The target is 8-oxo-dGTP diphosphatase.

Target sequence: MISKTKIQNFNKKFDVVSVFIEHEGKILLMHRQDHKPQGNTWAMLAGKVDKGDKDLIDALVREVKEEIGLMIKKEDCRYFDGYYSRYPEFDYIYHVYHLLLKEKPVINLNLKEHKDMKWITPKDALKLNLIPDEDKCIKWFYNID

Starting binder, the first incumbent: GVKDKKKALKEILKKAKEIAKELEKLLKKVKKETKDVKRMRKSVGNFKKKTLPHVKKVIKEDSSEDDIDDAYDDVEETILIFLAYIQKLQ

Predicted starting complex, target first:
């Protein structure tokens, strides 16, 4: 469950960073490996902030490098918003960044986590078998009804 | 160590299997096949057919600590998803 509004008695256990990586009107979506939870679904690149990360943006830089082999600059990433996520046993904040690339990057996909990737318009991305709530995040960021 | 991490992974996998069985029992009683119910059935199927065999392979083989940690995180996430589904169906 994802909420823009702070949930009562929110007990954050960790943070998740995610990013819309965009080039010429298309965003990068990742196709989860079959064995992963919610396997065979599509989602933005995302990951949990580790204790070794200095802050959210350091976590994002690490995750992007780990998953697609791309070295990104912190100053190129714009923080959009965070929203509250609640599970029965813990809460976390899901942070959304935007990275607008002028040149199409060279991607080296980490096959442990994802089996494929796709550059796709936000509107067409909504037709994919998305991980739960990813459609809300895409609609929210790109102002799609 | 590797031995201790594999023991923890076996234990959480046992918990995930028990929760999956509980969720399956609830799903058998559902009459209306909503979008959410279809997603729940697909998720349980994915766990049984893909996630569970993968985790068993990690336990059996000479796996790195990183691979064992990744499998543990996957099983833990599965439990959280299934508990949320059970809550929705009750």
């Amino acid at each position: 469950m994802i909420s823009k509004t702070k949930i009562q008695n929110f007990n954050k256990k960790f943070d998740v960073v995610s990013v819309f990586i965009e080039h010429e009107g298309k965003i990068l979506l990742m196709h989860r490996q079959d064995h992963k939870p919610q396997g065979n679904t599509w989602a933005m690149l995302a990951g949990k902030v580790d204790k070794g990360d200095k802050d959210l943006i350091d976590a994002l830089v690490r995750e992007v490098k780990e998953e697609i082999g791309l070295m990104i600059k912190k100053e190129d990433c714009r923080y959009f918003d965070g929203y509250y996520s609640r599970y029965p046993e813990f809460d976390y904040i899901y942070h959304v960044y935007h990275l607008l690339l002028k040149e199409k990057p060279v991607i080296n996909l980490n096959l442990k986590e994802h089996k494929d990737m796709k550059w796709i318009t936000p509107k067409d991305a909504l037709k994919l078998n998305l991980i739960p709530d990813e459609d809300k995040c895409i609609k929210w960021f790109y102002n799609i009804d | 160590g590797v031995k201790d991490k594999k023991k923890a992974l076996k234990e959480i996998l046992k918990k995930a299997k028990e929760i999956a069985k509980e969720l399956e029992k609830l799903l058998k009683k559902v009459k209306k096949e909503t979008k959410d119910v279809k997603r729940m059935r697909k998720s349980v199927g994915n766990f049984k057919k893909k996630t569970l065999p993968h985790v068993k392979k990690v336990i059996k083989e000479d796996s790195s600590e990183d691979d064992i940690d990744d499998a543990y995180d996957d099983v833990e996430e599965t439990i959280l998803i299934f508990l949320a589904y059970i809550q929705k169906l009750q």

Everything below about contacts and binding comes from computer-predicted structures, judged by how the binding interface looks in them, and none of it has been measured.

## Trial 1: I81K and L83M

Would the paired substitutions I81K and L83M, both on the binder's helix 3, likely compromise its hold on the target?

Result: Yes, the predicted hold is far weaker, and the starting design remains the incumbent. In that design, I81 rests against target Q38 and L83 against target P88. With K81 and M83, the model no longer places the binder reliably, so the new contacts cannot be read. Putting a charge where a nonpolar side chain sat may be part of the cost, but the pair is not separated.

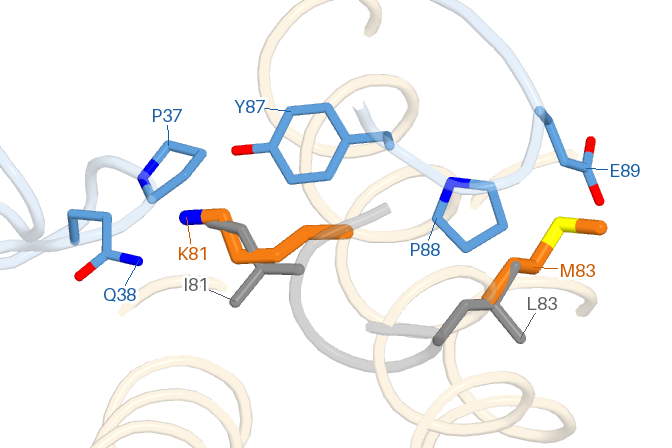
Close-up of I81K and L83M, with the old side chains in gray, the new ones in orange and the target's residues, including Q38 and P88, in blue. These views use one predicted model apiece and draw its polar contacts as dashes; the text follows the consensus of the predictions, so the two can differ.

## Trial 2: R39H and K50F

Might the candidate carrying R39H and K50F, both on helix 2, be expected to bind the target more poorly?

Result: No, it is predicted to bind better, so H39 and F50 are carried forward. Residue 39 stays against target P132 and residue 50 stays against target D34. K50 had a charge opposite to D34's, yet replacing it does no predicted harm here; the aromatic ring may offer more surface for contact. Elsewhere, binder K35 gains a salt bridge with target D135, while binder D67 loses one with target K112. Which substitution helps is not isolated.

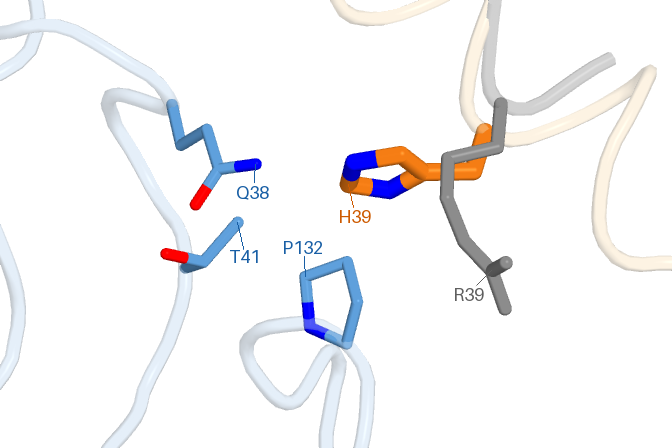
Close-up of R39H near target residues Q38, T41 and P132.

## Trial 3: D74V and E77F

How would you describe the impact on binding of D74V and E77F, two substitutions on helix 3?

Result: Negative, most likely, and the predicted drop is large; the incumbent stays. D74 lies against target K36 and P37 and forms a salt bridge with K36. E77 also rests against P37. The candidate has no dependable predicted pose, so its contacts say nothing. Both substitutions remove a negative charge near a positively charged patch of the target, which may explain the loss.

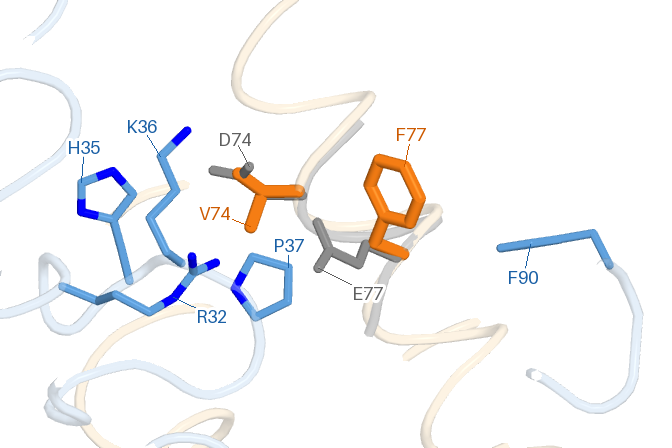
Close-up of D74V and E77F near target residues R32, K36 and P37.

## Trial 4: L80M and Q87S

Tag the candidate with L80M and Q87S, both on helix 3, with one of: better, worse, tie.

Result: Tie, by prediction, and the incumbent is kept. L80 touches target F90, and M80 does the same. Q87 only grazes target P88, as does S87. Binder A84 picks up a contact with target Y87, without a visible gain overall. Leucine and methionine are both nonpolar, so a similar result at 80 is unsurprising.

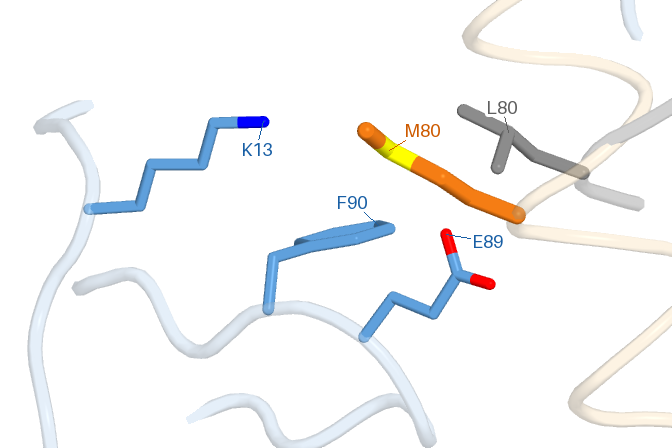
Close-up of L80M near target residues K13, E89 and F90.

## Trial 5: D74E and Y85K

Should D74E together with Y85K, again on helix 3, be considered a gain-of-binding variant?

Result: No, it is predicted to lose a great deal of binding, and the incumbent stays. E74 keeps the salt bridge with target K36 and the contact with P37, and even adds an H-bond to target H35. Y85, however, has an H-bond to target Q38, and K85 has no lasting contact with the target. The lost H-bond is the more visible cost, though the two substitutions were not tried apart.

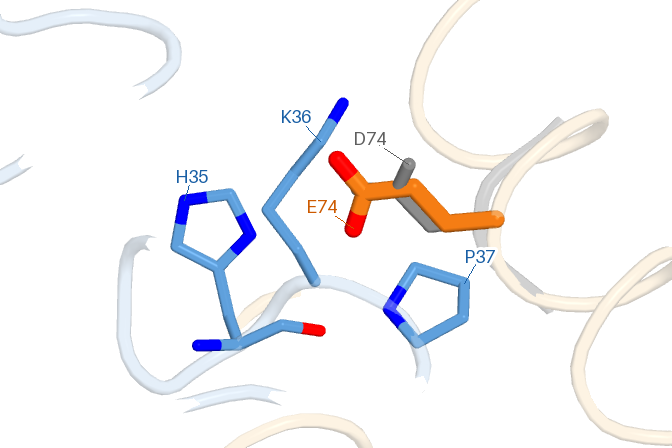
Close-up of D74E near target residues H35, K36 and P37.

## Trial 6: S43Q and N46Q

Would S43Q and N46Q, neighbors on helix 2, likely compromise the hold of the binder on the target?

Result: Unlikely; the predicted hold tightens, and both glutamines join the incumbent. S43 has no steady contact with the target, whereas the side chain of Q43 H-bonds to the backbone of target Q38 and G39. N46 already H-bonds to the backbone of target D34; Q46 keeps that bond and adds one to D34's side chain. The likely reason is length: glutamine reaches farther than serine or asparagine while staying polar.

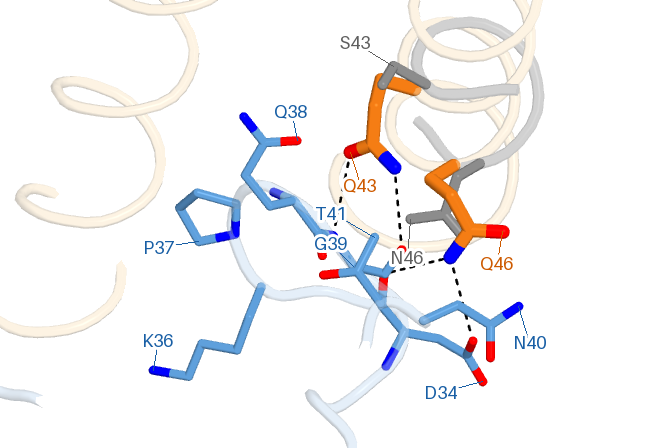
Close-up of S43Q and N46Q near target residues D34, Q38 and G39.

## Trial 7: K42T and Q43N

Might the candidate with K42T and Q43N, on helix 2, be expected to bind the target more poorly?

Result: Yes, much poorer binding is predicted, and the incumbent is unchanged. K42 only grazes target N129, and T42 loses even that. N43 still lies against target Q38 but gives up the H-bonds that Q43 makes to the backbone of Q38 and G39. Binder Y85 also loses its H-bond to Q38. Asparagine's shorter side chain probably falls short here, although K42T may contribute.

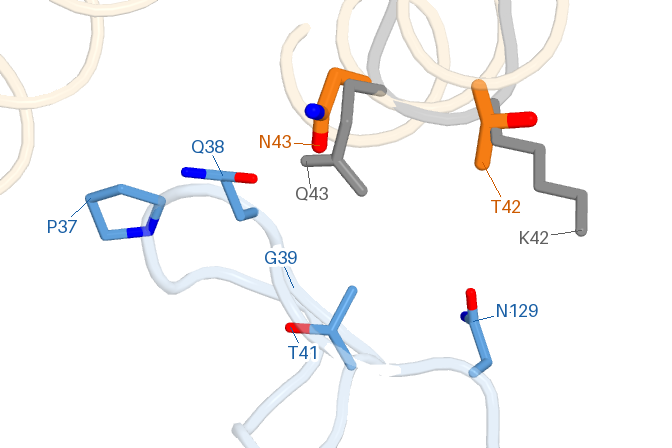
Close-up of K42T and Q43N near target residues Q38, G39 and N129.

## Trial 8: H39E and L83M

How would you describe the impact on binding of H39E, on helix 2, with L83M, on helix 3?

Result: Negative, most likely, and strongly so; the incumbent stays. H39 now H-bonds to target Q38 and sits against P132. E39 has neither contact and only brushes target T41 and N129. L83 makes slight contact with target P88 and E89, and M83 touches only E89, again slightly. Binder Y85 loses its H-bond to Q38 as well. The lost contacts at 39 fit the drop, but do not prove which substitution causes it.

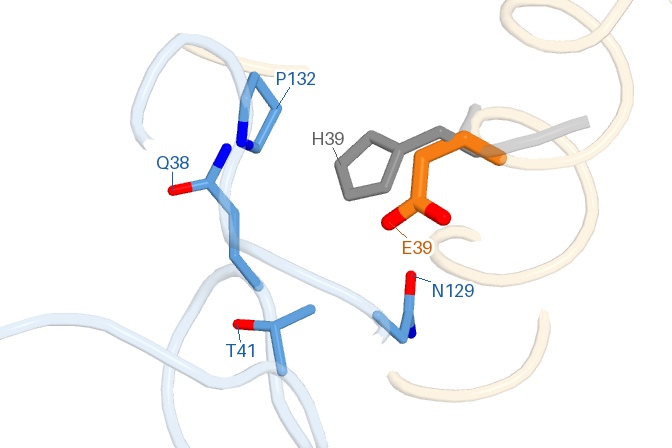
Close-up of H39E near target residues Q38, T41, N129 and P132.

## Trial 9: K42Q and L80D

Tag the candidate with K42Q, on helix 2, and L80D, on helix 3, with one of: better, worse, tie.

Result: Better, by prediction, so Q42 and D80 are carried forward. Q42 grazes target N129 just as K42 does. L80 rests against target F90, while D80 touches both Y87 and F90. Binder D70 loses a contact with target K112. An acid beside two aromatic rings is not an obvious improvement, and these contacts do not really explain the gain.

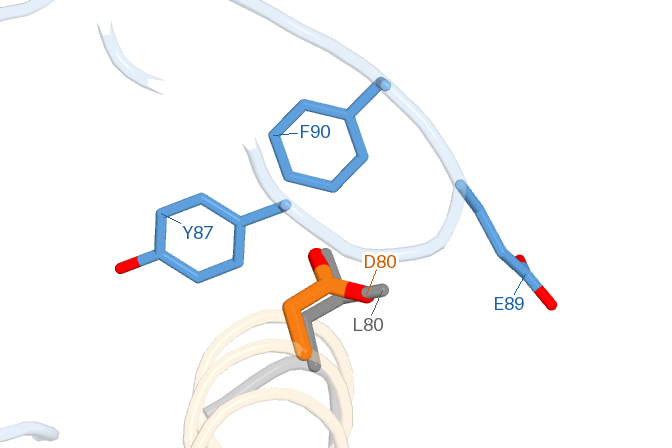
Close-up of L80D near target residues Y87, E89 and F90.

## Trial 10: F50Q and D74V

Should F50Q, on helix 2, with D74V, on helix 3, be considered a gain-of-binding variant?

Result: No, it is predicted to lose binding, and the incumbent stays. F50 touches target D34 and H35; Q50 keeps only D34. V74 still lies against target K36 and P37, but it has no charge to maintain the salt bridge with K36. Either loss could matter, and a new contact between binder I81 and P37 does not make up for them.

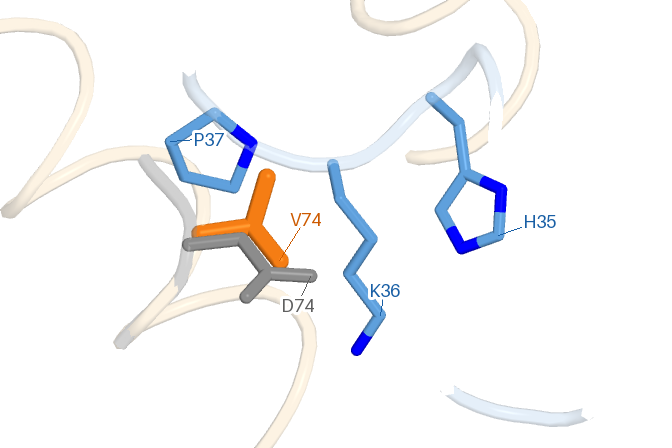
Close-up of D74V near target residues H35, K36 and P37.

## Trial 11: H54E and I59F

Would H54E and I59F, both on helix 2, likely compromise the hold of the binder on the target?

Result: Unlikely; the predicted hold stays about the same, and the incumbent is kept. H54 sits against target H35, and E54 does too. Residue 59 has no steady contact with the target in either form. With the contacts unchanged, a tie is reasonable.

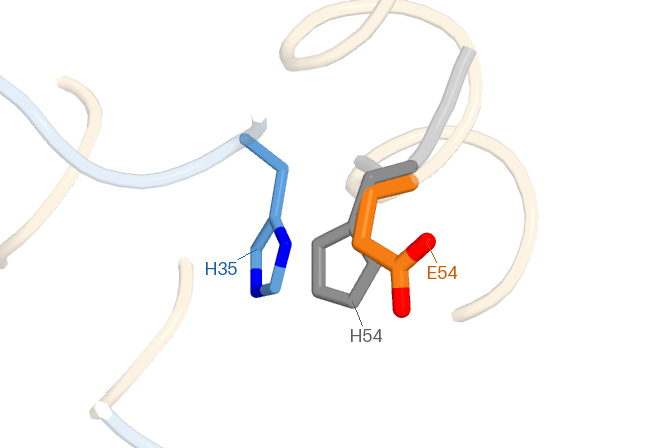
Close-up of H54E near target residue H35.

## Trial 12: D80I and A84I

Might the candidate with D80I and A84I, on helix 3, be expected to bind the target more poorly?

Result: Yes, poorer binding is predicted, and the incumbent stays. Residue 80 touches target Y87 and F90 before and after, and residue 84 touches Y87 and P88 before and after. The listed contacts therefore do not explain the loss. Extra nonpolar bulk at these two positions, at least in combination, does not help.

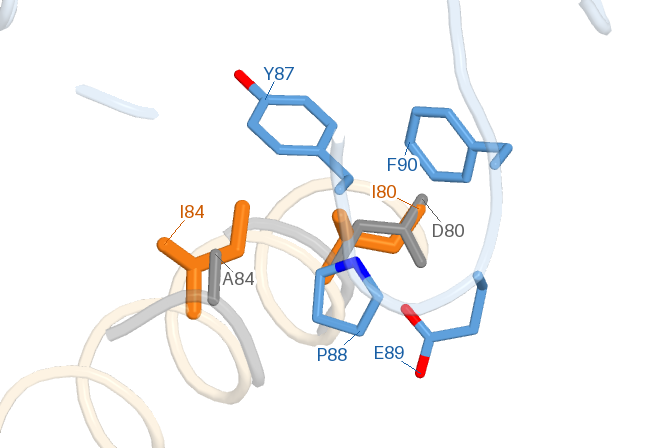
Close-up of D80I and A84I near target residues Y87, P88 and F90.

## Trial 13: Q43S and Q46N

How would you describe the impact on binding of Q43S and Q46N, on helix 2, which restore the starting residues at both positions?

Result: Negative, most likely, and the incumbent stays. S43 merely grazes target Q38, losing the H-bonds to the backbone of Q38 and G39. N46 makes only slight contact with target D34, G39 and N40, and its H-bonds to D34 are gone. This mirrors Trial 6: the shorter side chains probably cannot keep those polar contacts.

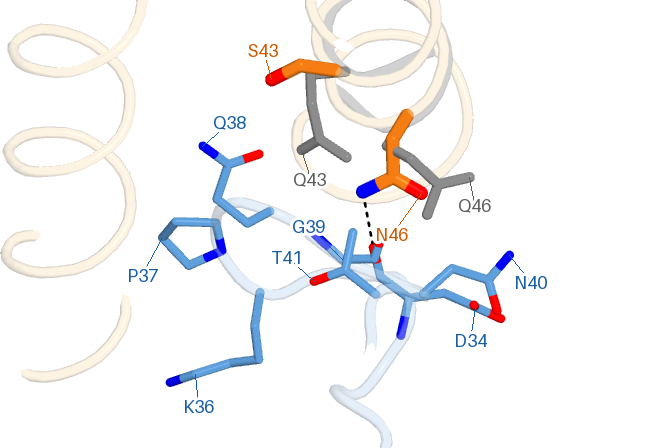
Close-up of Q43S and Q46N near target residues D34, Q38 and G39.

## Trial 14: E77R and L83M

Tag the candidate with E77R and L83M, both on helix 3, with one of: better, worse, tie.

Result: Worse, by a wide predicted margin, and the incumbent stays. R77 still lies against target P37 but now sits close to target R32, and two positive charges repel. M83 loses L83's slight contact with target P88. On helix 2, H39 loses its H-bond to Q38, and Q43 and Q46 each lose one of theirs. The charge clash is a plausible cause, but L83M cannot be excluded.

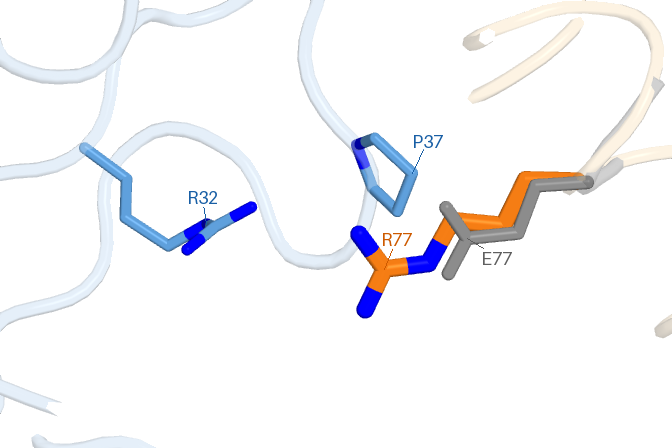
Close-up of E77R near target residues R32 and P37, with the old binder laid onto the new pose.

## Trial 15: Q42Y and T51Y

Should Q42Y with T51Y, both on helix 2, be considered a gain-of-binding variant?

Result: No, it is predicted to lose much of its binding, and the incumbent stays. Y42 gains an H-bond to target N40. Y51 spreads over target H35, K36 and P37, but gives up T51's H-bond to the backbone of H35. Q43 also loses its H-bond to the backbone of Q38. More contact area is evidently not enough here; the added bulk may disturb the polar contacts nearby.

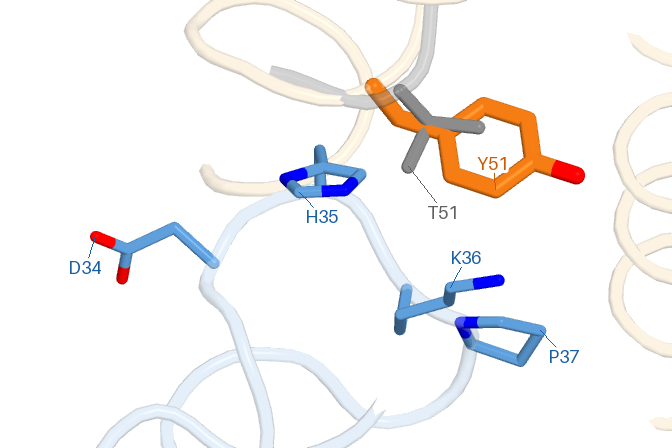
Close-up of T51Y near target residues D34, H35, K36 and P37.

## Trial 16: H54Q and D67N

Would H54Q, on helix 2, and D67N, on helix 3, likely compromise the hold of the binder on the target?

Result: Unlikely; the predicted hold is about the same, and the incumbent is kept. Q54 rests against target H35 as H54 does. D67 only grazes target K112, and N67 has no steady contact there. So little contact is lost that little change is expected.

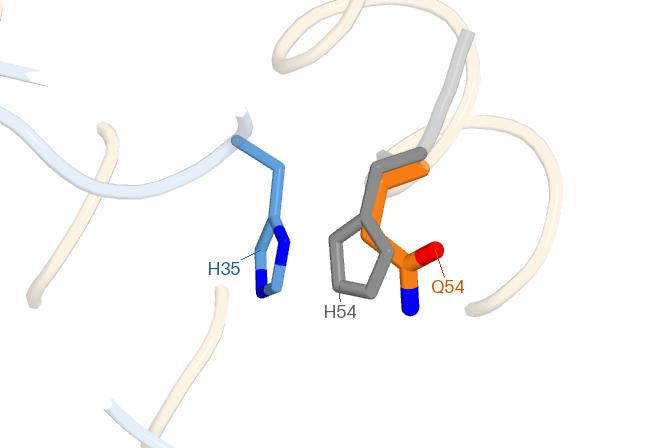
Close-up of H54Q near target residue H35.

## Trial 17: Q43W and D70F

Might the candidate with Q43W, on helix 2, and D70F, on helix 3, be expected to bind the target more poorly?

Result: Yes, far poorer binding is predicted, and the incumbent stays. Q43 H-bonds to the backbone of target Q38 and G39, and D70 forms a salt bridge with target K112. Neither tryptophan nor phenylalanine is likely to replace those contacts. The model gives no trustworthy pose for this candidate, so what the new side chains do remains unknown.

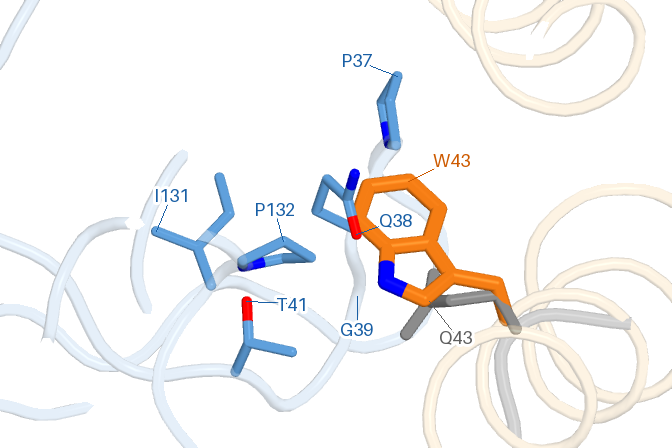
Close-up of Q43W near target residues Q38, G39 and P132, with the variant laid onto the earlier design's pose.

## Trial 18: F50Y and E77D

How would you describe the impact on binding of F50Y, on helix 2, with E77D, on helix 3?

Result: Negligible, most likely, and the incumbent is kept. Y50 touches target D34 and H35 just as F50 does, and both are aromatic. D77 stays against target P37, keeps the negative charge and gains a salt bridge with target K48. Binder A84 loses its contact with Y87.

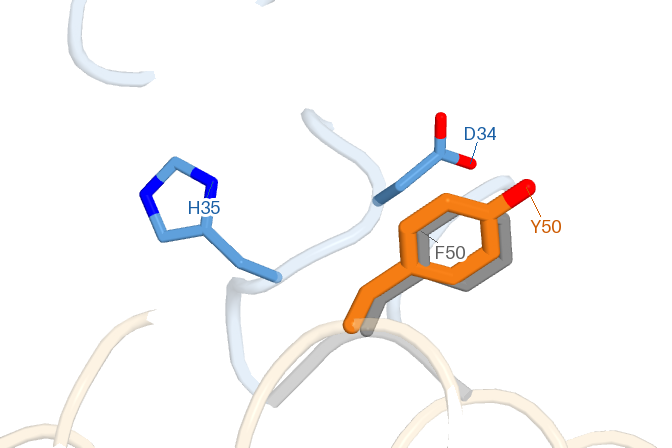
Close-up of F50Y near target residues D34 and H35.

## The best design and what it teaches

The overall best is the candidate from Trial 9, predicted to bind far better than the start. It carries R39H, K42Q, S43Q, N46Q, K50F and L80D.

Final sequence: GVKDKKKALKEILKKAKEIAKELEKLLKKVKKETKDVKHMRQQVGQFKKFTLPHVKKVIKEDSSEDDIDDAYDDVEETIDIFLAYIQKLQ

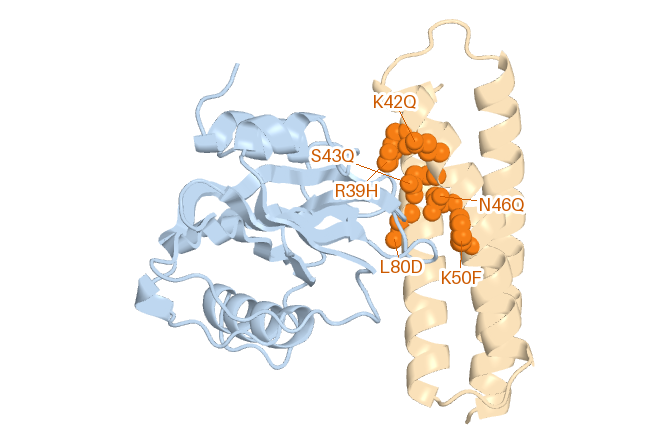
The whole final complex, with the target in pale blue, the binder in pale orange and the side chains that differ from the start as orange spheres.

Every trial changed two residues, so these lessons are what the predictions favor, not proof for single positions.

On helix 2, the target's loop from D34 to G39 favors long, polar, uncharged side chains at 43 and 46. Glutamine serves at both, and every shorter or bulkier replacement tried fared worse. Position 50 favors an aromatic residue, F or Y. T51 is best kept for its H-bond to the backbone of H35, and H39 for its contacts with Q38 and P132. Position 54 is tolerant: H, E and Q perform alike.

On helix 3, the target's K36 calls for an acid at 74. Aspartate is the safe choice, since glutamate was tried only alongside the loss of Y85. Position 77 also favors an acid, with E and D similar. Y85 is worth keeping for its H-bond to Q38, and D70 for its salt bridge with K112. Aspartate at 80 is favored, for reasons the contacts leave open.

What to avoid: positive charge at 77 near R32, nonpolar replacements at 74, and large aromatics at 43 or 51. Treat L83M with caution too; it appears in three candidates that fared far worse, though never alone.